Substitutions in a nanobody directed at ribosomal protein bS16

The nanobody studied here covers an exposed stretch of strand, with neighbouring loops and helices, on small ribosomal subunit protein bS16 from Aquificota. The strand offers both hydrophobic side chains and backbone groups free to form hydrogen bonds. All structures and binding outcomes below are computed, and none has been tested by experiment.

Target sequence: MAVRIRLAKFGRKHHPIYRIVVMDAKSPREGKYIDILGTYDPKRKVLINVYPEKVKEWVLKGVELSHRAKAILWNHGILKEVVPEGYEMKRVGDYYVFEKRESKKSKGGEAA

Starting nanobody: EVQLVESGGGLVQAGGSLRLSCVASGITIEDYYMAWYRQPPGNERDWVATIIDDSTYYADSVKGRFTVSRDNAKNTLYLQMNSLEPEDTATYYCWDMQRGIWGQGTLVTVSS

Co-folded model of the target and the binder:
Amino acid sequence: MAVRIRLAKFGRKHHPIYRIVVMDAKSPREGKYIDILGTYDPKRKVLINVYPEKVKEWVLKGVELSHRAKAILWNHGILKEVVPEGYEMKRVGDYYVFEKRESKKSKGGEAA
Amino acid sequence: EVQLVESGGGLVQAGGSLRLSCVASGITIEDYYMAWYRQPPGNERDWVATIIDDSTYYADSVKGRFTVSRDNAKNTLYLQMNSLEPEDTATYYCWDMQRGIWGQGTLVTVSS
Repeated sequence: MAVRIRLAKFGRKHHPIYRIVVMDAKSPREGKYIDILGTYDPKRKVLINVYPEKVKEWVLKGVELSHRAKAILWNHGILKEVVPEGYEMKRVGDYYVFEKRESKKSKGGEAA
Repeated sequence: EVQLVESGGGLVQAGGSLRLSCVASGITIEDYYMAWYRQPPGNERDWVATIIDDSTYYADSVKGRFTVSRDNAKNTLYLQMNSLEPEDTATYYCWDMQRGIWGQGTLVTVSS
């Protein structure tokens, strides 16, 4: 079952705060999340906290990111910091994924 | 070179207090976007508190006991820790979230 990195609303109605979370793709919008990657204040456009090691682990597993989650983590330098060279970002419908770049040599050697 | 140096850690009995300092060198901090994290023995780094200029944010586990503050004239971020408990034992790090720079850490041990 696919999981995704997305925003989940948290905080008060006049001061919305978002959590950046890992959730099962079919979970309800207020369902349980698998992990928390950070907290974002949309009014100030800043990350209140973030866990770069957790972001790296989920992203390298190929977890899809919503547009808003990708934008926040990219614009604040987190994805640039944690994604190794040799990976590229691809758009898949309304989501983003990071995949290891396929080379001609690597593709030719994938017989196993 | 830009460095953050934490100090003020040590051994303290439960219920006690400590004030940690984080001094920046190689740059003058004019706008604060910084955080305190802690790493308990054998665990990952965990968020403690963030300061964004005049706004402060705290993890639930420390709210009401810890206070983050700054002294611009001394280029220093502080963490006042009151009512310490054994579970507060950790290496404490400051993080300049604007520049992506971590300090080297200061050890706090809270004995029962």

Residues are numbered sequentially along each chain, not by an antibody scheme. The target strand includes V46, L47, I48, N49 and V50, with R44 in the loop before it and H76 on a nearby helix. The binder meets it with all three CDRs and with framework residues such as Y37 and W47. Each mutant is made from, and compared with, the best design so far, called the baseline.

Consider Y33M, in CDR1. Relative to the baseline, predicted affinity for the target is sharply lowered. Binder Y33 packs on target V46 and L47 and hydrogen-bonds to the L47 backbone, whereas the mutant has no reliable pose. Methionine is hydrophobic but has neither a flat ring nor a hydroxyl, so greasiness alone appears insufficient here.

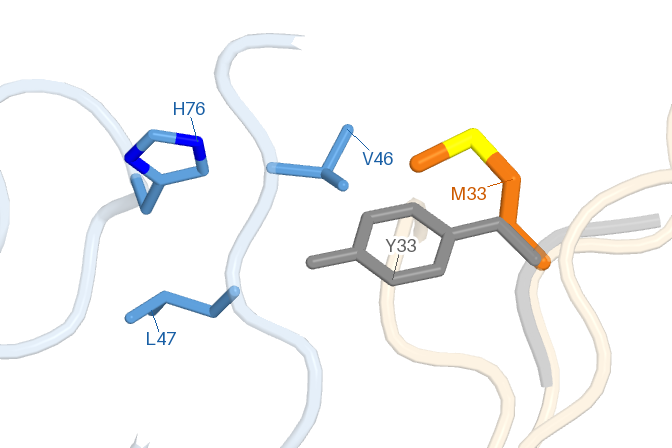
Y33M laid onto the baseline pose near target V46, L47 and H76, with the old side chain gray, the new one orange and target residues blue. In every panel, a dashed line is a polar contact in that particular model; the description keeps to bonds found in a majority of the models.

The predicted interaction between the target and the I52Y/M97F/Q98Y variant suffers. The new rings at binder positions 52 (CDR2) and 97 (CDR3) still pack on target V46 and L47, respectively, and position 98 makes no steady contact before or after. Binder D46 gains a hydrogen bond to target Y51, but binder Y33 and W95 lose their packing on target L47 and V50. The added bulk may displace these neighbours.

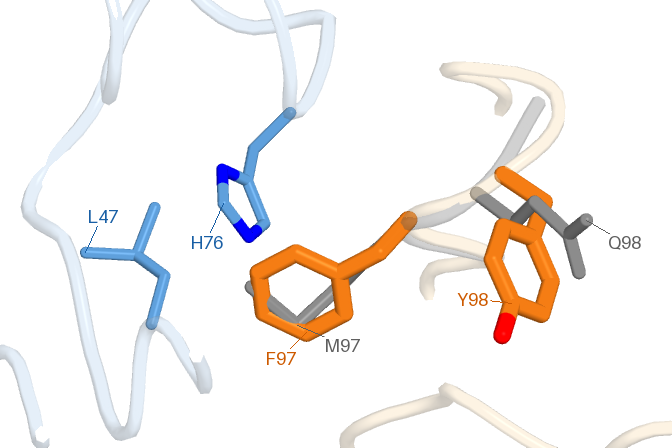
M97F and Q98Y near target L47 and H76, with the old binder laid onto the new pose.

In mutant Y33I/T50D/I52L, predicted target binding is greatly diminished. Binder T50, in CDR2, normally packs on target I48 and hydrogen-bonds to its backbone. Aspartate would put a charge against that hydrophobic residue, but the tyrosine is also gone and the contact with target V46 altered. With no dependable pose, the causes cannot be separated.

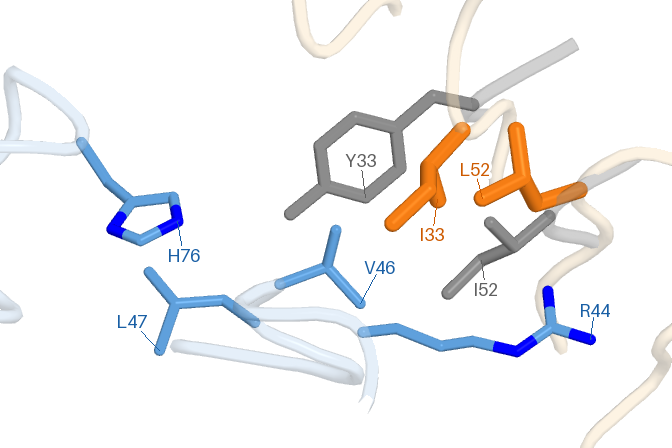
Y33I and I52L laid onto the baseline pose near target R44, V46, L47 and H76.

Relative to the baseline, Y33V/T50W/S55G is expected to make the nanobody a much poorer binder. No convincing complex emerges. Valine cannot reproduce the tyrosine's bond to target L47, tryptophan may crowd target I48, and glycine removes the hydroxyl with which binder S55, in CDR2, bonds to target R44.

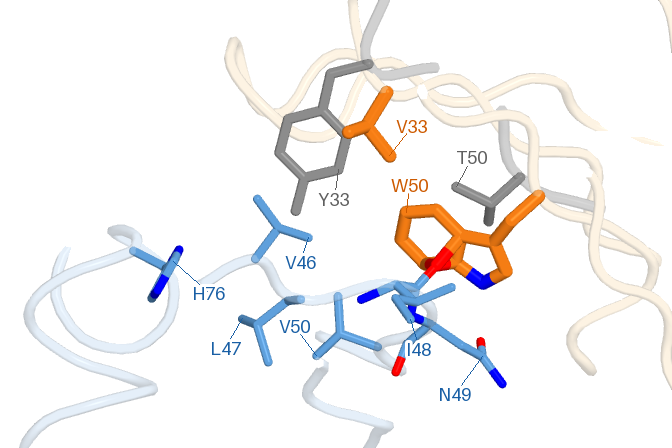
T50W and Y33V beside the target strand from V46 to V50 and H76.

Consider S55E on its own. Predicted affinity is lowered. Glutamate might seem a natural partner for target R44, yet the serine's hydrogen bond gives way to an uncertain pose, with no salt bridge established. Opposite charges help only when geometry lets them meet, and this longer side chain may not suit the spacing.

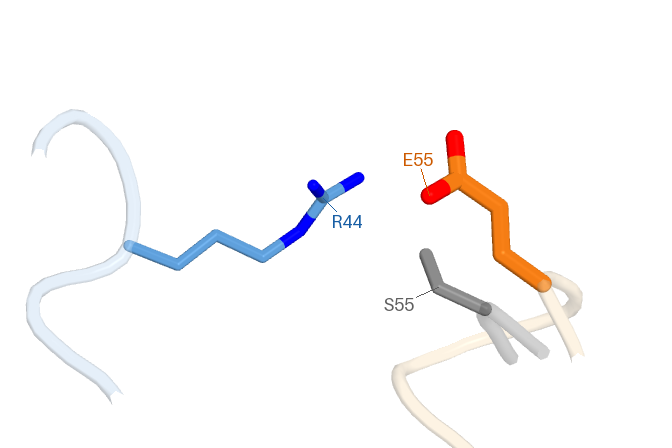
S55E beside target R44.

The modelled interaction between the target and the I52W variant suffers badly. Isoleucine packs on target V46, but with tryptophan the binder cannot be placed reliably. Since nothing else changes, a reasonable inference is that the indole ring is too large for this spot.

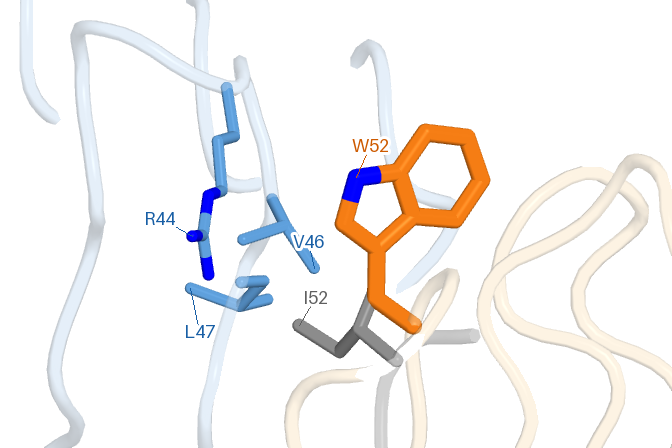
I52W near target R44, V46 and L47.

In mutant Y33M/W95M/M97F, computed binding is greatly diminished. In the baseline, the binder's CDR3 residues W95 and M97 pack on target V50 and L47; the mutant yields no trustworthy pose. Y33M is already very damaging alone, so this result says little about the other two substitutions.

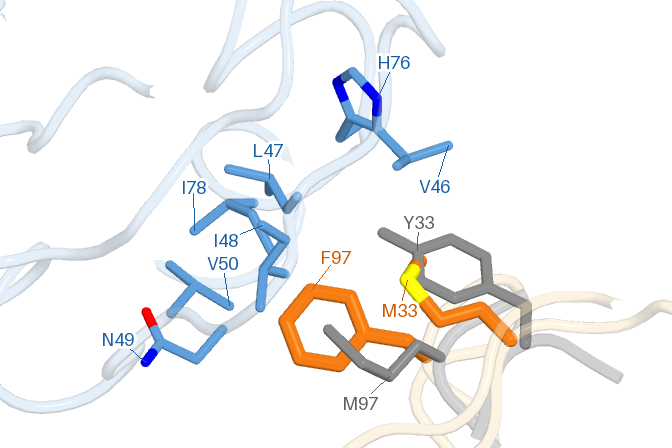
Y33M and M97F laid onto the baseline pose near target V46 to V50, H76 and I78.

Relative to the baseline, Y33W/T50I/W95L gives a far weaker predicted binder, again without a settled pose. Tryptophan keeps position 33 aromatic but changes its shape, isoleucine lacks the hydroxyl that threonine offers the target I48 backbone, and leucine presents less surface to target V50. Any of these could contribute.

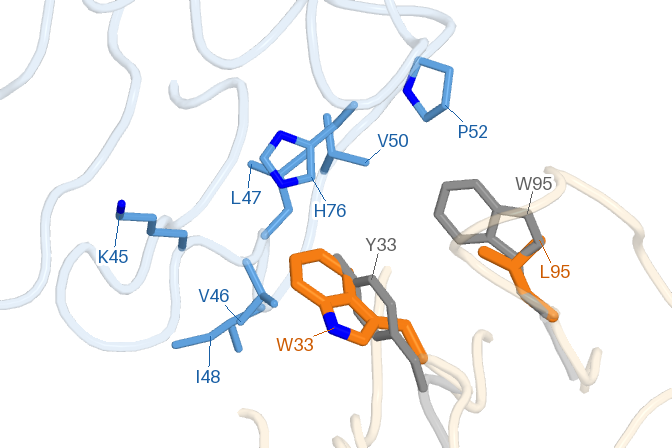
Y33W and W95L laid onto the baseline pose near target V46, L47, V50 and H76.

Consider I29L/I52A/S55N. Predicted affinity is raised, and this mutant becomes the baseline. Binder position 29, in CDR1, has no steady target contact with either side chain. Binder A52 still packs on target V46 despite its small size, while N55 keeps the hydrogen bond to target R44 and adds packing against it.

Elsewhere, binder Y37, D46 and the W47 backbone engage target Y51, and an unfavourable approach of binder E44 to target E57 disappears, although binder Y33 lets go of target L47. A smaller residue at 52 may let the surfaces settle differently, but none of the three substitutions can be credited individually.

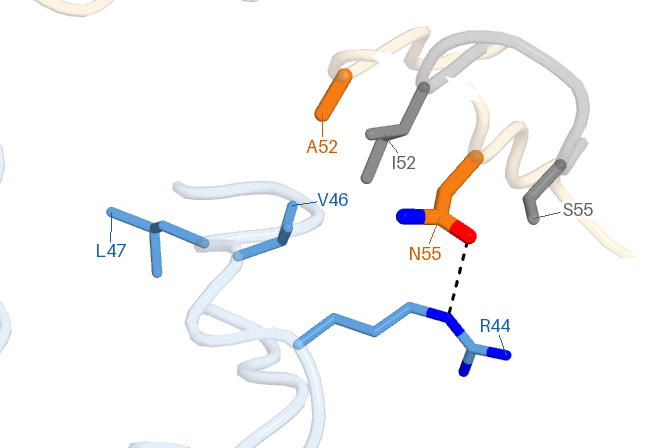
I52A and S55N near target R44, V46 and L47.

The predicted interaction between the target and the Y33N/A52G/Y57G variant suffers severely. In the new baseline, binder Y33 packs on and hydrogen-bonds to target H76, while Y57, in CDR2, bonds to target D41 and packs on D41, V46 and I48. Removing both rings, along with the methyl group touching V46, strips away much of the contact surface, which plausibly explains why no clear pose remains.

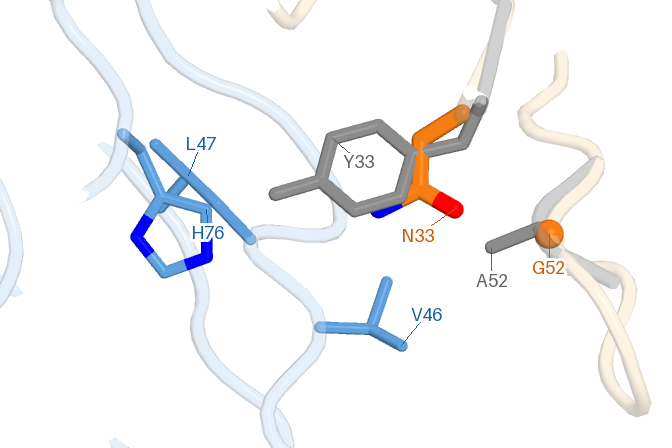
Y33N and A52G laid onto the baseline pose near target V46, L47 and H76.

In mutant M97Y, modelled binding is greatly diminished. Like methionine, the tyrosine packs on target L47, and it adds a hydrogen bond to that residue's backbone. Binder Y33 also bonds there, and binder W95 and W102 gain packing on target E81 and P52. However, binder Y37 and W47 lose their contacts with target Y51, and binder Y57 its packing on target D41. The ring may force a less favourable fit, though these exchanges do not explain so large a drop.

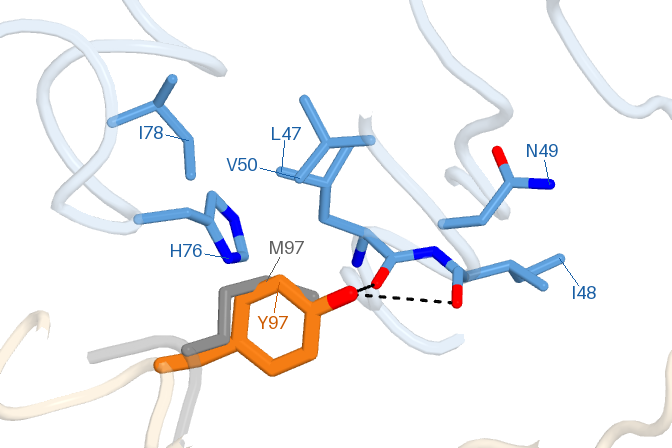
M97Y near target L47 to V50, H76 and I78.

Relative to the baseline, M97N makes the nanobody a better predicted binder, and it is carried forward with the three earlier substitutions. Where methionine packed on target L47, asparagine packs on target V46, hydrogen-bonds to the L47 backbone, and bonds to target H76 through both side chain and backbone. A compact amide, able to donate and accept hydrogen bonds, seems well suited to linking strand and helix.

The pose shifts as well. Binder Y37 trades packing on target Y51 for V50, binder D46 releases target Y51, and binder Y33 stops packing on target H76. Binder E44 comes against target E53, a like-charge contact that the improved design evidently tolerates.

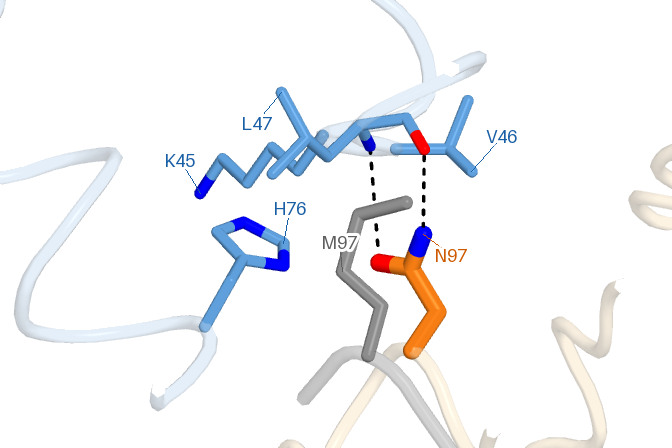
M97N near target K45, V46, L47 and H76, with the old binder laid onto the new pose.

Consider Y57V/Q98N/G100T. Predicted affinity is steeply lowered, and the pose becomes uncertain. Binder Y57 now packs on target I48, whereas Q98 and G100, in CDR3, only graze target N75, H76 and G77. Losing the ring is a plausible cause, but replacing glycine could also strain the loop.

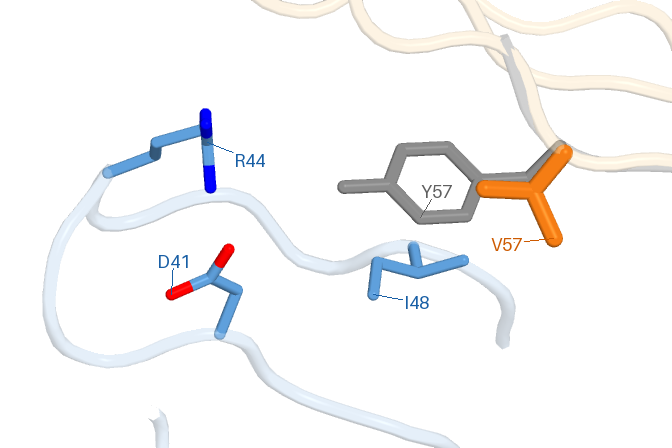
Y57V laid onto the baseline pose near target D41, R44 and I48.

The computed interaction between the target and the A52F variant suffers greatly. Phenylalanine keeps the packing on target V46 and extends it to target R44, but binder N97 loses a hydrogen bond to target H76 and binder R45 its packing on target E53. As with tryptophan, bulk here probably acts as a wedge, gaining local contact at the expense of distant ones.

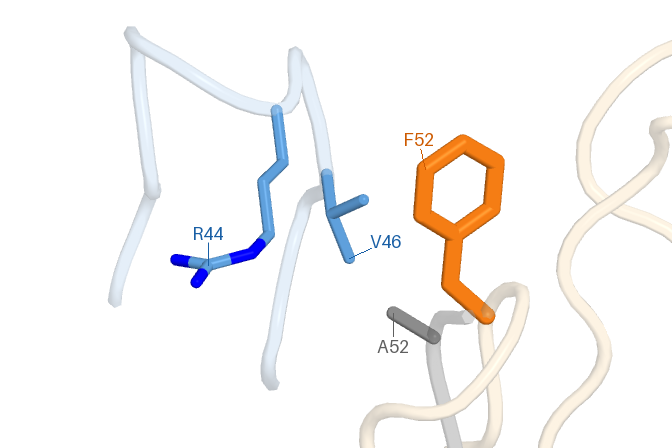
A52F beside target R44 and V46.

In mutant Y33A/Y57F/N97L, predicted binding is drastically diminished, with no credible pose. Alanine removes the ring that packs on target V46, and leucine, though close to asparagine in size, has no side-chain group to bond with target L47 or H76. Phenylalanine retains a ring for target I48 and looks the mildest change, but it is not tested alone.

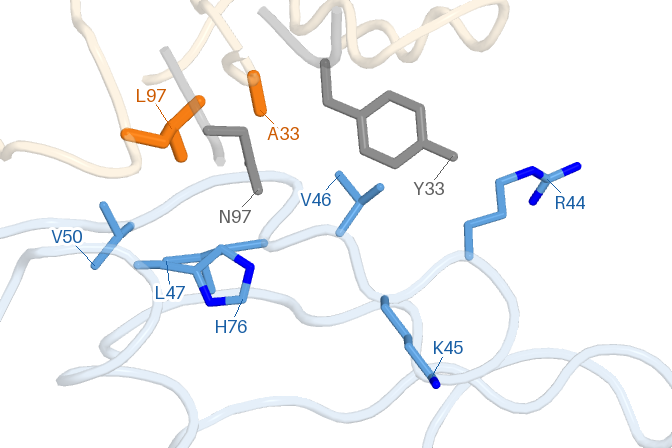
N97L and Y33A near target R44 to L47, V50 and H76.

Relative to the baseline, N97H is expected to give a much poorer binder. Asparagine's hydrogen bonds to target L47 and H76 vanish, and histidine merely brushes these residues, G77 and I78. Binder W95 also loses its packing on target H76, and binder R45 its backbone bond to target E53. Polarity alone seems insufficient, since the imidazole apparently cannot adopt the amide's geometry.

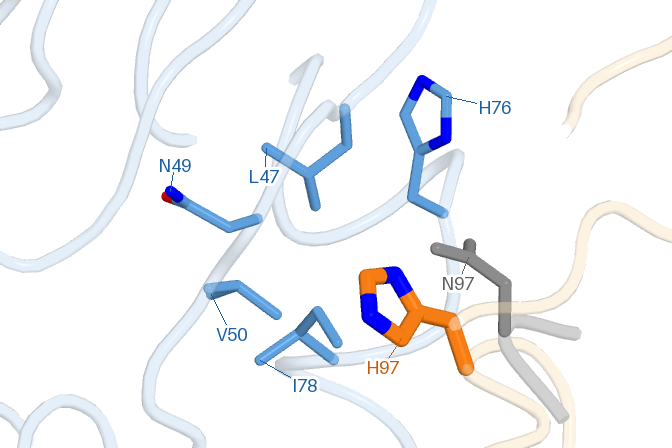
N97H near target L47, V50, H76 and I78, with the old binder laid onto the new pose.

The best design overall is I29L/I52A/S55N/M97N, which has a confidently modelled interface and is predicted to bind far better than the starting nanobody.

Final sequence: EVQLVESGGGLVQAGGSLRLSCVASGITLEDYYMAWYRQPPGNERDWVATIADDNTYYADSVKGRFTVSRDNAKNTLYLQMNSLEPEDTATYYCWDNQRGIWGQGTLVTVSS

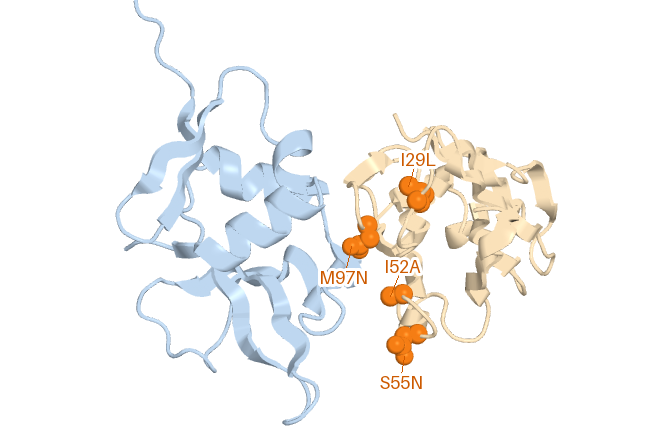
The final complex, with the target pale blue, the binder pale orange and side chains that differ from the start shown as orange spheres.

Against this target, the predictions favor a binder that covers the hydrophobic side chains from V46 to V50 while hydrogen-bonding to the strand's backbone. Binder Y33 and A52 cover target V46; W47, T50 and Y57 cover target I48; and Y37 covers target V50, with Y37, W47 and T50 supplying backbone bonds. Toward the helices, binder W95 packs on target L47, H76 and I78, R45 forms salt bridges with target E53 and E81, and W102 meets target P52 and E81.

The clearest preferences are for asparagine at binder position 97, bridging the target's L47 backbone and H76, and for retaining tyrosine at 33, although only methionine is tried there in isolation. Alanine at 52 and asparagine at 55 are favored as part of a combination. Keeping T50, Y57 and W95 is prudent, but they are replaced only alongside other residues. The predictions argue against rings at binder positions 52 and 97 and glutamate at 55, and against any new local contact that costs the fit of the rest of the interface.